Antibody variants against a dodecin domain-containing protein

The surface covered by this antibody Fv comprised an acidic helix and a neighboring strand, where lysines alternate with hydrophobic residues, on a dodecin domain-containing protein. All structures and changes in binding described here were computed, and none was checked by measurement.

Target sequence: MPPAKDYVRRRRPSPRITSETAKVIKLVGTSTDSWEDAAQSALDDADETLEGITGIEIESQTADVQDGRIQEYTTTIHVSFGLQR

Starting Fv: VH: DVQLQESGPSLVKPSQTLSLTCSVTGDSVSKREWSWIRKFPGNRLEYMGYVRRRRNPLYNPSLKSRISITRDTSKNQYYLDLNSVTTEDTATYYCANIFLGYWGQGTLVTVSA VL: DIVLTQSPATLSVTPGNSVSLSCRASQSVDDVVHWYQQKSHESPRLLIKYEDLRASGIPSRFRGRGRGTRFRLSINSVETEDFGMYFCQQSYLFPYTFGGGTKLEIK

Here is the predicted structure of the unmutated complex.
């Protein structure tokens, strides 16, 4: 599923107080509910310490299956944020 | 200023439940992710688990169903319950938000008959 | 679980000299490694987050780098207040794990 905003289109971020440099980190989220919730879980953890998050990109969505049933969803995201002083 | 303070017993008998409290000042227990981490003799650190803002807690699988982490927003506290302890659970226990770098002082809990 | 192996276990250095501490992961953690300092009778102190981002108030003599499975913390011109334990930690894949630590001591 594509992200809902323009953050799939990587451009220099435009924070008014710092450089136009961005950093992208790769995070893995898990959930028993959905791939979307797994992504949000990873984003919530990143949001705890990172300022200036501008968007995410979905790299992959996988799931563990046992006895024909999905047991756990895994979503790997790239989180972009602006570097600030 | 965010401050974390552990409280609870320093001695627990085997097979009992270890119960610890973390008192949080300077931030809301409901608006952050809060962890329990323990340091064994010999400097080995273990991330036990954390409560999340809008999701169920996430626990280290090594602790299986023995662990419970809960919070009380009215007291601005969160808690560790570790069931069926053994001498291998002897450690210094920290409450923390490791993403922001907030840590309590740590409290030594000894499990001994 | 992702095992983080720190080396050396102990590193002796004369103040003013520079050192590099190693952390190796058993599988890729991309750049999601953090570094903590812990002095005797103190709580851990966050130094570096996400491989190379210094936490607030951390002097520029502390630098992190790495990616994948190999990470280093450099301390240029070690000062007397820098002695203590150093831990790497990954938060790429739960359960999060810590390295065994490197003790930095005066030579």
């Amino acid at each position: 599923m594509p992200p809902a905003k323009d953050y799939v289109r990587r451009r220099r971020p435009s924070p008014r107080i710092t450089s136009e440099t961005a950093k992208v980190i790769k995070l893995v989220g898990t959930s028993t509910d959905s791939w979307e919730d797994a992504a949000q879980s990873a984003l919530d953890d990143a949001d705890e310490t990172l300022e200036g998050i501008t968007g995410i990109e979905i790299e992959s969505q996988t799931a563990d299956v046992q006895d024909g049933r999905i047991q756990e969803y895994t979503t790997t995201i790239h989180v972009s944020f602006g570097l600030q002083r | 200023d965010v401050q974390l303070q552990e409280s609870g017993p320093s001695l627990v008998k085997p097979s009992q439940t270890l119960s610890l409290t973390c008192s949080v000042t300077g931030d809301s227990v409901s608006k952050r992710e809060w962890s329990w981490i323990r340091k064994f003799p010999g400097n080995r650190l273990e991330y036990m688990g954390y409560v999340r803002r809008r999701r169920n807690p996430l626990y280290n699988p090594s602790l299986k169903s023995r662990i419970s982490i809960t919070r009380d927003t009215s007291k601005n506290q969160y808690y560790l319950d570790l069931n069926s302890v053994t001498t291998e659970d002897t450690a210094t226990y920290y409450c923390a938000n490791i993403f922001l770098g907030y840590w309590g002082q740590g409290t030594l809990v000894t499990v001994s008959a | 679980d992702i095992v983080l192996t720190q080396s050396p276990a102990t590193l002796s250095v004369t103040p003013g000299n520079s050192v590099s501490l190693s952390c190796r992961a058993s599988q890729s953690v991309d750049d999601v490694v953090h570094w903590y300092q812990q002095k005797s009778h103190e709580s851990p102190r966050l130094l570096i987050k996400y491989e190379d981002l210094r936490a607030s108030g951390i002097p520029s003599r502390f630098r992190g780098r790495g990616r994948g499975t190999r990470f280093r913390l450099s301390i240029n011109s070690v000062e007397t207040e820098d002695f203590g334990m150093y831990f790497c930690q990954q938060s790429y894949l739960f359960p999060y794990t810590f390295g065994g630590g490197t003790k930095l001591e005066i030579k």

Binder residues are marked HC (heavy chain) or LC (light chain), and unmarked residues belong to the target. Numbering is sequential along each chain. Each variant was made from, and compared with, the baseline, meaning the best design up to that point.

1. LC D31N changed a CDR-L1 aspartate that only grazed the strand from Lys23 to Lys26. Predicted affinity rose, and this variant became the baseline. The asparagine hydrogen-bonded to the Val24 backbone and rested against Ile25. A neutral side chain probably settled against this strand more easily than a carboxylate, which is costly to strip of water.

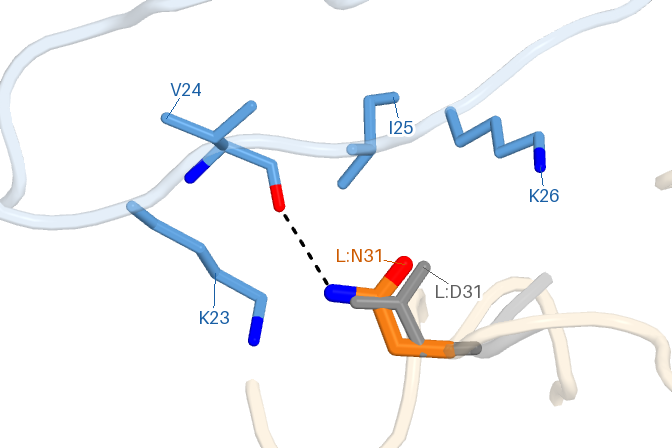
LC D31N beside target Lys23, Val24, Ile25 and Lys26, with the old side chain gray, the new one orange and the target's residues blue. Only one of the repeated predictions is pictured each time, with dashes for its possible hydrogen bonds; the discussion ignores those that don't recur across predictions.

2. HC R54H, F99L and L100I were combined with LC S91N. HC Arg54 had formed a salt bridge with Asp44, HC Phe99 had lain against Asp45, Glu48 and Thr49, HC Leu100 had met Glu48, and LC Ser91 had brushed Leu27. The variant scored below the baseline in predicted affinity. The histidine found no lasting partner, both CDR-H3 replacements made less contact, and the asparagine still only brushed Leu27. The lost salt bridge may have mattered, but it was not tested separately.

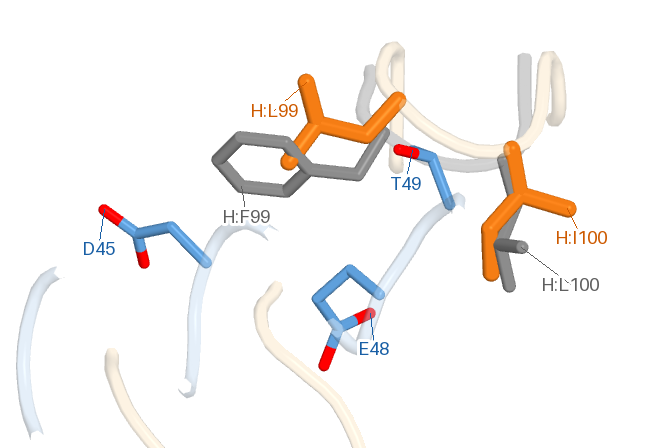
HC F99L and L100I near target Asp45, Glu48 and Thr49, with the old binder laid onto the new pose.

3. LC V32I added one carbon to a CDR-L1 valine that sat against Leu27. By the model, this variant was far less likely to bind, and it could not be placed reliably on the target. Such a large effect from a small addition suggested a snug fit with no spare room.

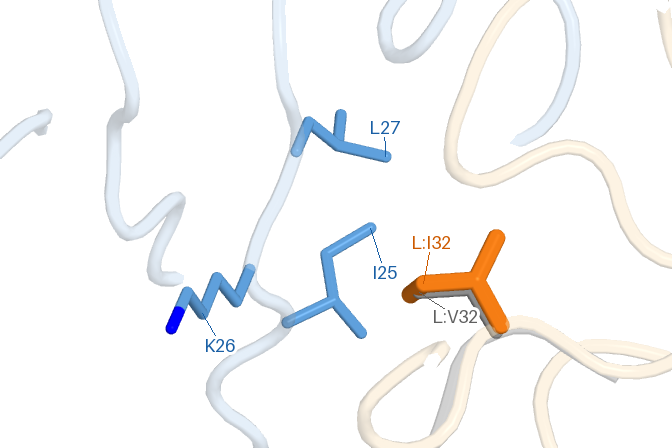
LC V32I with target Ile25, Lys26 and Leu27.

4. LC E51A and L53I altered CDR-L2, where the glutamate had paired with Lys23 and the leucine had touched Lys23, Phe81 and Leu83. Predicted affinity fell. The isoleucine kept Phe81 and Leu83, but neither new residue engaged Lys23, and LC Asn31 lost its bond to Val24. A looser hold on this end of the strand was the likely cause.

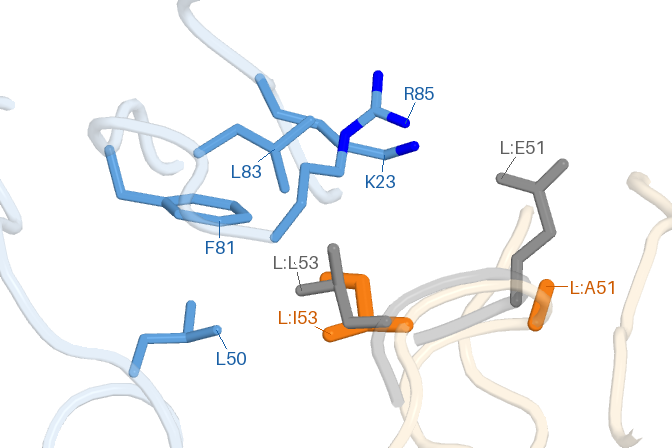
LC E51A and L53I with target Lys23, Leu50, Phe81, Leu83 and Arg85.

5. HC E33S was paired with HC F99L. The CDR-H1 glutamate had made a backbone hydrogen bond to Glu48 while holding its charge close to Asp45 and Glu48; the phenylalanine had covered both acids and Thr49. Predicted affinity was higher, and both mutations entered the baseline. The serine kept the backbone bond and added its own to Glu48, while the leucine touched only Thr49. LC Tyr50 gained a backbone bond to Lys23, and HC Asn97 lost its bond to Glu48. Relief of charge repulsion was a plausible explanation, though neither mutation was tested alone.

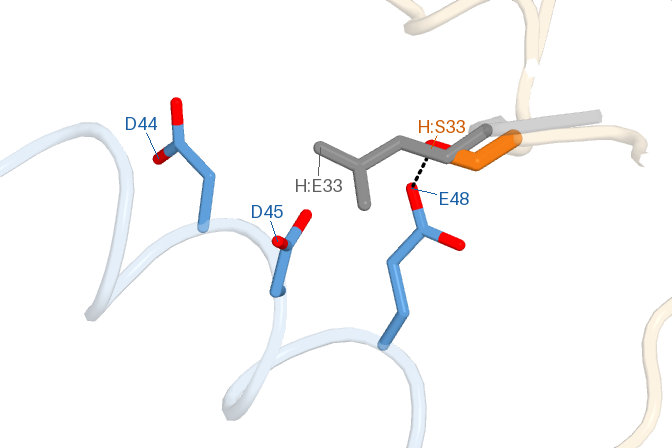
HC E33S with target Asp44, Asp45 and Glu48.

6. HC R54I and L99S came with LC K49S and Y92E. HC Arg54 had only skimmed Asp44, HC Leu99 had touched Thr49, framework LC Lys49 had bonded to the Thr49 backbone, and LC Tyr92 had lain against Lys26 and Val28. Predicted affinity fell sharply, and no credible binding mode emerged. Losing both Thr49 partners, or adding charge beside the acidic helix's hydrophobic neighbor Val28, could have contributed.

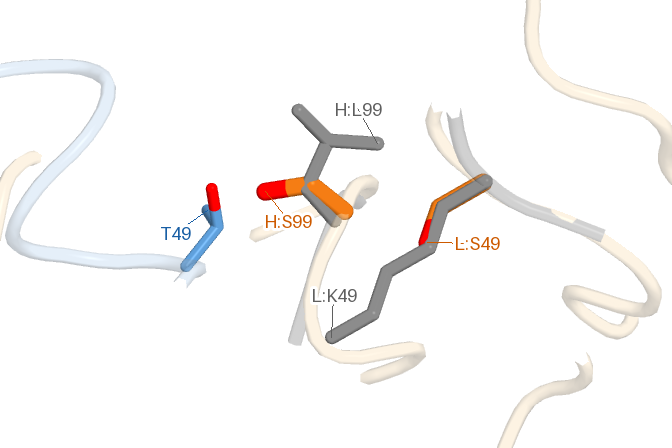
HC L99S and LC K49S near target Thr49, with the variant laid onto the earlier design's pose.

7. HC R32K exchanged a CDR-H1 arginine that made only glancing contact with Glu48. Predicted affinity was essentially unchanged, so the baseline stayed. The lysine lay closer against Glu48, and HC Asn97 regained its bond to that residue. Either positive side chain apparently served here.

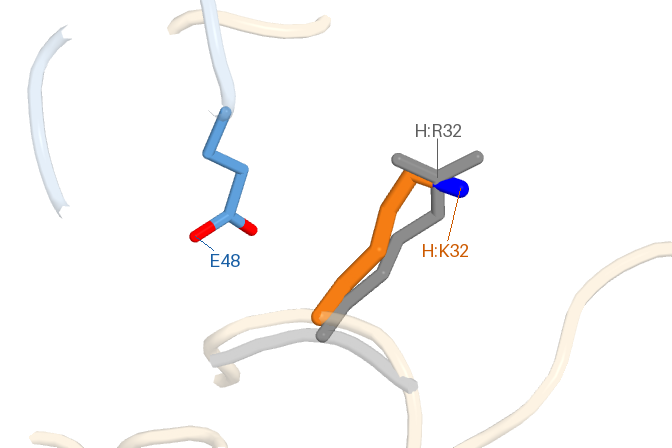
HC R32K beside target Glu48.

8. HC R32Y replaced the same arginine, alongside LC Y50E. The CDR-L2 tyrosine had nestled against Ile25 and Leu50, hydrogen-bonded to Thr49 and made a backbone bond to Lys23. The variant was much less likely to bind, by the model, and its position on the target was uncertain. A carboxylate would suit that hydrophobic patch poorly, although the HC mutation may also have hurt.

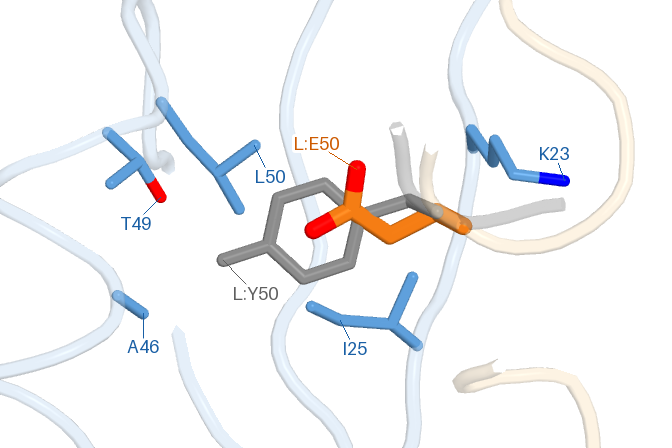
LC Y50E with target Lys23, Ile25, Ala46, Thr49 and Leu50.

9. HC R32K, at the fringe of Glu48, was joined by LC N31M, L53M and Y92F. LC Asn31 had engaged the Val24 backbone and Ile25, LC Leu53 had touched Lys23 and Phe81, and LC Tyr92 had covered Lys26 and Val28. Predicted affinity rose, and all four were carried forward. LC Met31 gave up the hydrogen bond but lay along Lys23 and Ile25, LC Met53 reached Leu50 and Phe81, and LC Phe92 kept the tyrosine's partners. LC Asp30 gained a bond to the Lys26 backbone. Since HC R32K alone had been neutral, the gain probably came from better nonpolar packing by the LC mutations as a group.

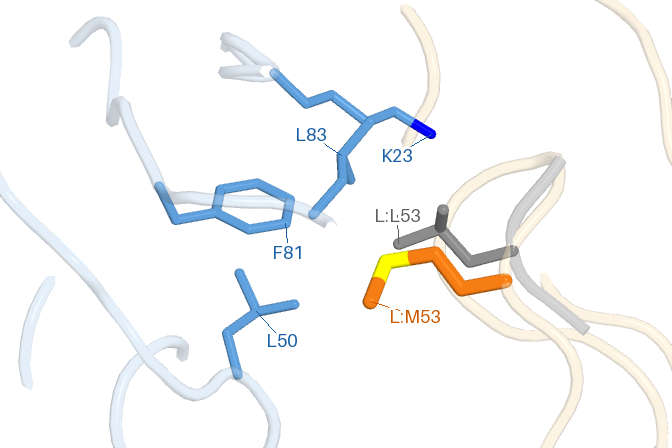
LC L53M with target Lys23, Leu50, Phe81 and Leu83.

10. LC Y50W enlarged the ring that contacted Lys23, Ile25, Thr49 and Leu50. Predicted affinity was lower. Yet the tryptophan preserved those interactions and also reached Leu27 and Ala46, while HC Leu100 picked up Thr49. The contacts did not explain the loss.

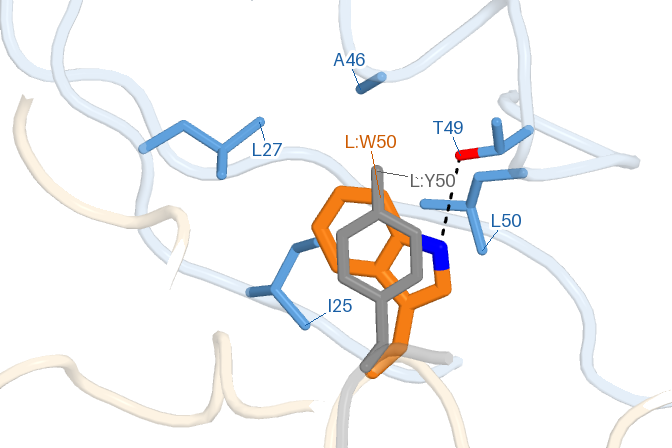
LC Y50W with target Ile25, Leu27, Ala46, Thr49 and Leu50.

11. HC K32R, HC L99F and LC F92Y restored starting residues near Glu48, Thr49 and Lys26/Val28, respectively, while HC S33A removed a hydroxyl bonded to Glu48. In predicted affinity, the variant scored far below the baseline. The alanine kept the backbone bond but not the hydroxyl's, LC Tyr50 lost its bond to Thr49, and LC Met53 left Leu50. These losses may have outweighed new salt bridges from HC Arg53 to Asp47 and Glu48, and the broader contact of HC Phe99.

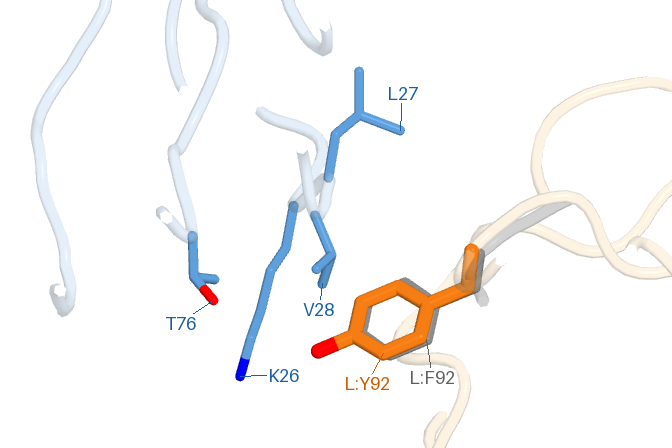
LC F92Y with target Lys26, Leu27, Val28 and Thr76.

12. HC R52Y and R55Y replaced two CDR-H2 arginines. The first had grazed Ser41 and Asp45; the second had formed salt bridges with Asp37 and Asp44 and leaned on Ser41. Predicted affinity dropped steeply, with no dependable model of the complex. Neutral rings presumably could not replace positive charge against this acidic helix.

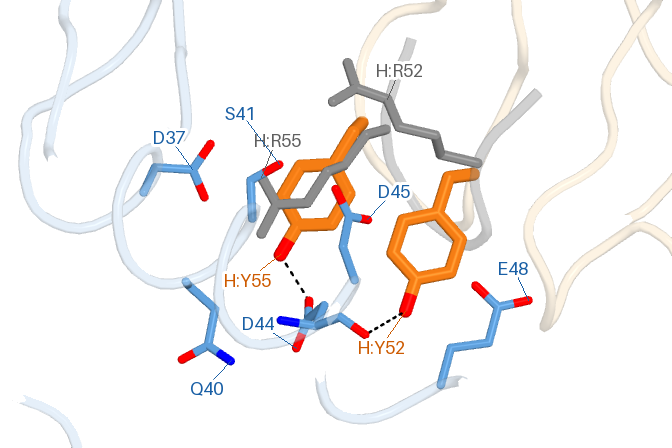
HC R52Y and R55Y with target Asp37, Gln40, Ser41, Asp44, Asp45 and Glu48.

13. LC Y50L and D52E changed the tyrosine beside Ile25, Thr49 and Leu50 and an aspartate paired with Lys23. The model made this variant far less likely to bind. The leucine still touched those three residues but lacked the tyrosine's hydrogen bonds, and the glutamate kept the salt bridge. The binder shifted, however, parting LC Glu51 from Lys23 and LC Met53 from Leu50 and Phe81. The tyrosine may have helped hold the loop in register.

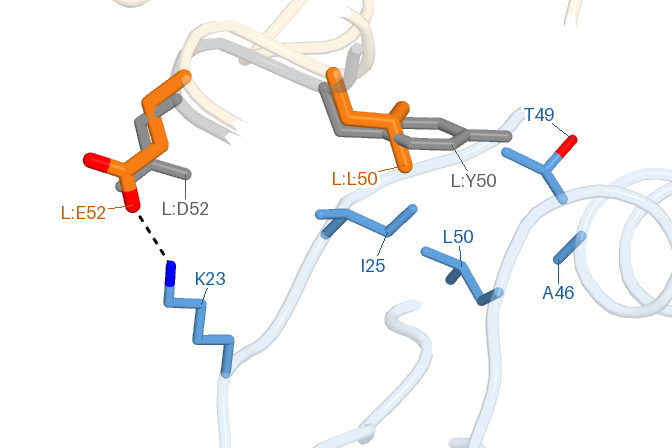
LC Y50L and D52E with target Lys23, Ile25, Ala46, Thr49 and Leu50.

14. HC S33D and LC D30S replaced the serine bonded to Glu48 and the aspartate that lay against Lys26 and bonded to its backbone. Predicted affinity was much lower. HC Asp33 put negative charge back beside Asp45 and Glu48, LC Ser30 hardly reached Lys26, and HC Tyr50 no longer rested on Asp45. Renewed repulsion and the weakened strand contact could both have contributed, despite a new salt bridge from HC Arg53 to Asp47.

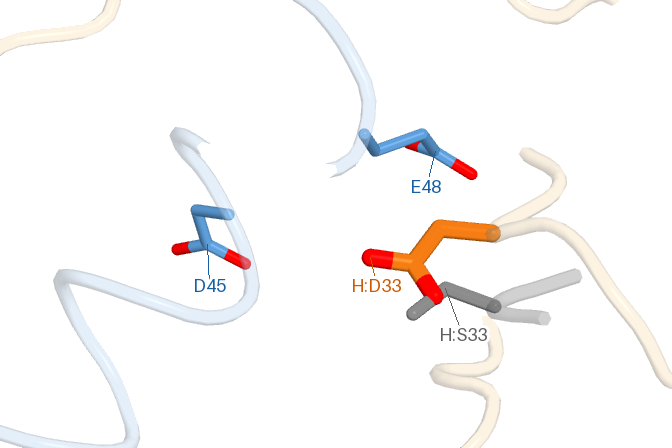
HC S33D with target Asp45 and Glu48.

15. HC R52N and LC L93I changed the arginine skimming Ser41 and Asp45 and a CDR-L3 leucine resting on Val28. Predicted affinity fell. The asparagine made no persistent contact, and the isoleucine only grazed Val28. HC Tyr50 lost Asp45 and HC Arg55 lost Asp37, although HC Arg53 gained salt bridges to Asp44 and Asp47. HC Arg52 may have helped organize its neighbors, but the LC mutation could share responsibility.

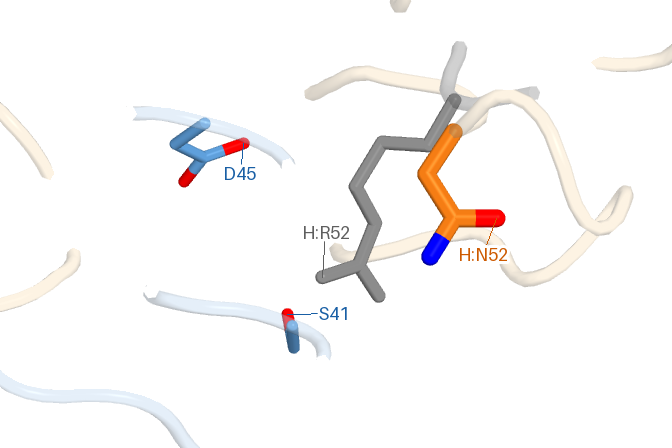
HC R52N with target Ser41 and Asp45.

The best design was variant 9, carrying HC R32K, E33S and F99L and LC D31M, L53M and Y92F relative to the start. Its predicted affinity was far higher than that of the starting Fv, and its interface was modelled with moderate confidence.

Final Fv: VH: DVQLQESGPSLVKPSQTLSLTCSVTGDSVSKKSWSWIRKFPGNRLEYMGYVRRRRNPLYNPSLKSRISITRDTSKNQYYLDLNSVTTEDTATYYCANILLGYWGQGTLVTVSA VL: DIVLTQSPATLSVTPGNSVSLSCRASQSVDMVVHWYQQKSHESPRLLIKYEDMRASGIPSRFRGRGRGTRFRLSINSVETEDFGMYFCQQSFLFPYTFGGGTKLEIK

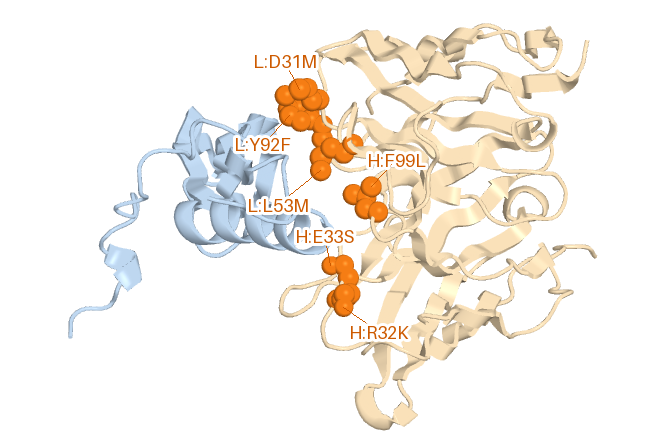
The whole final complex, with the target pale blue, the binder pale orange and the side chains that differ from the start as orange spheres.

Along the helix, the predictions favored positive charge and hydrogen-bond donors: HC Arg55 for Asp37 and Asp44, with HC Arg52 nearby, HC Tyr50 for Asp45, and a small, neutral HC Ser33 for Glu48. HC Leu99 and LC Lys49 held Thr49. Along the strand, they favored acids facing the lysines, with LC Glu51 and Asp52 at Lys23 and LC Asp30 at Lys26. The hydrophobic surface called for well-fitted side chains: LC Met31 at Ile25, LC Val32 at Leu27, LC Met53 at Leu50 and Phe81, LC Phe92 and Leu93 at Val28, and LC Tyr50 bridging strand and helix.

The predictions argued against extra bulk at LC 32 and against replacing LC Tyr50, even with a ring that made more contacts. Less directly, since those mutations came in combinations, they also argued against an acid at HC 33 and against removing CDR-H2 arginines.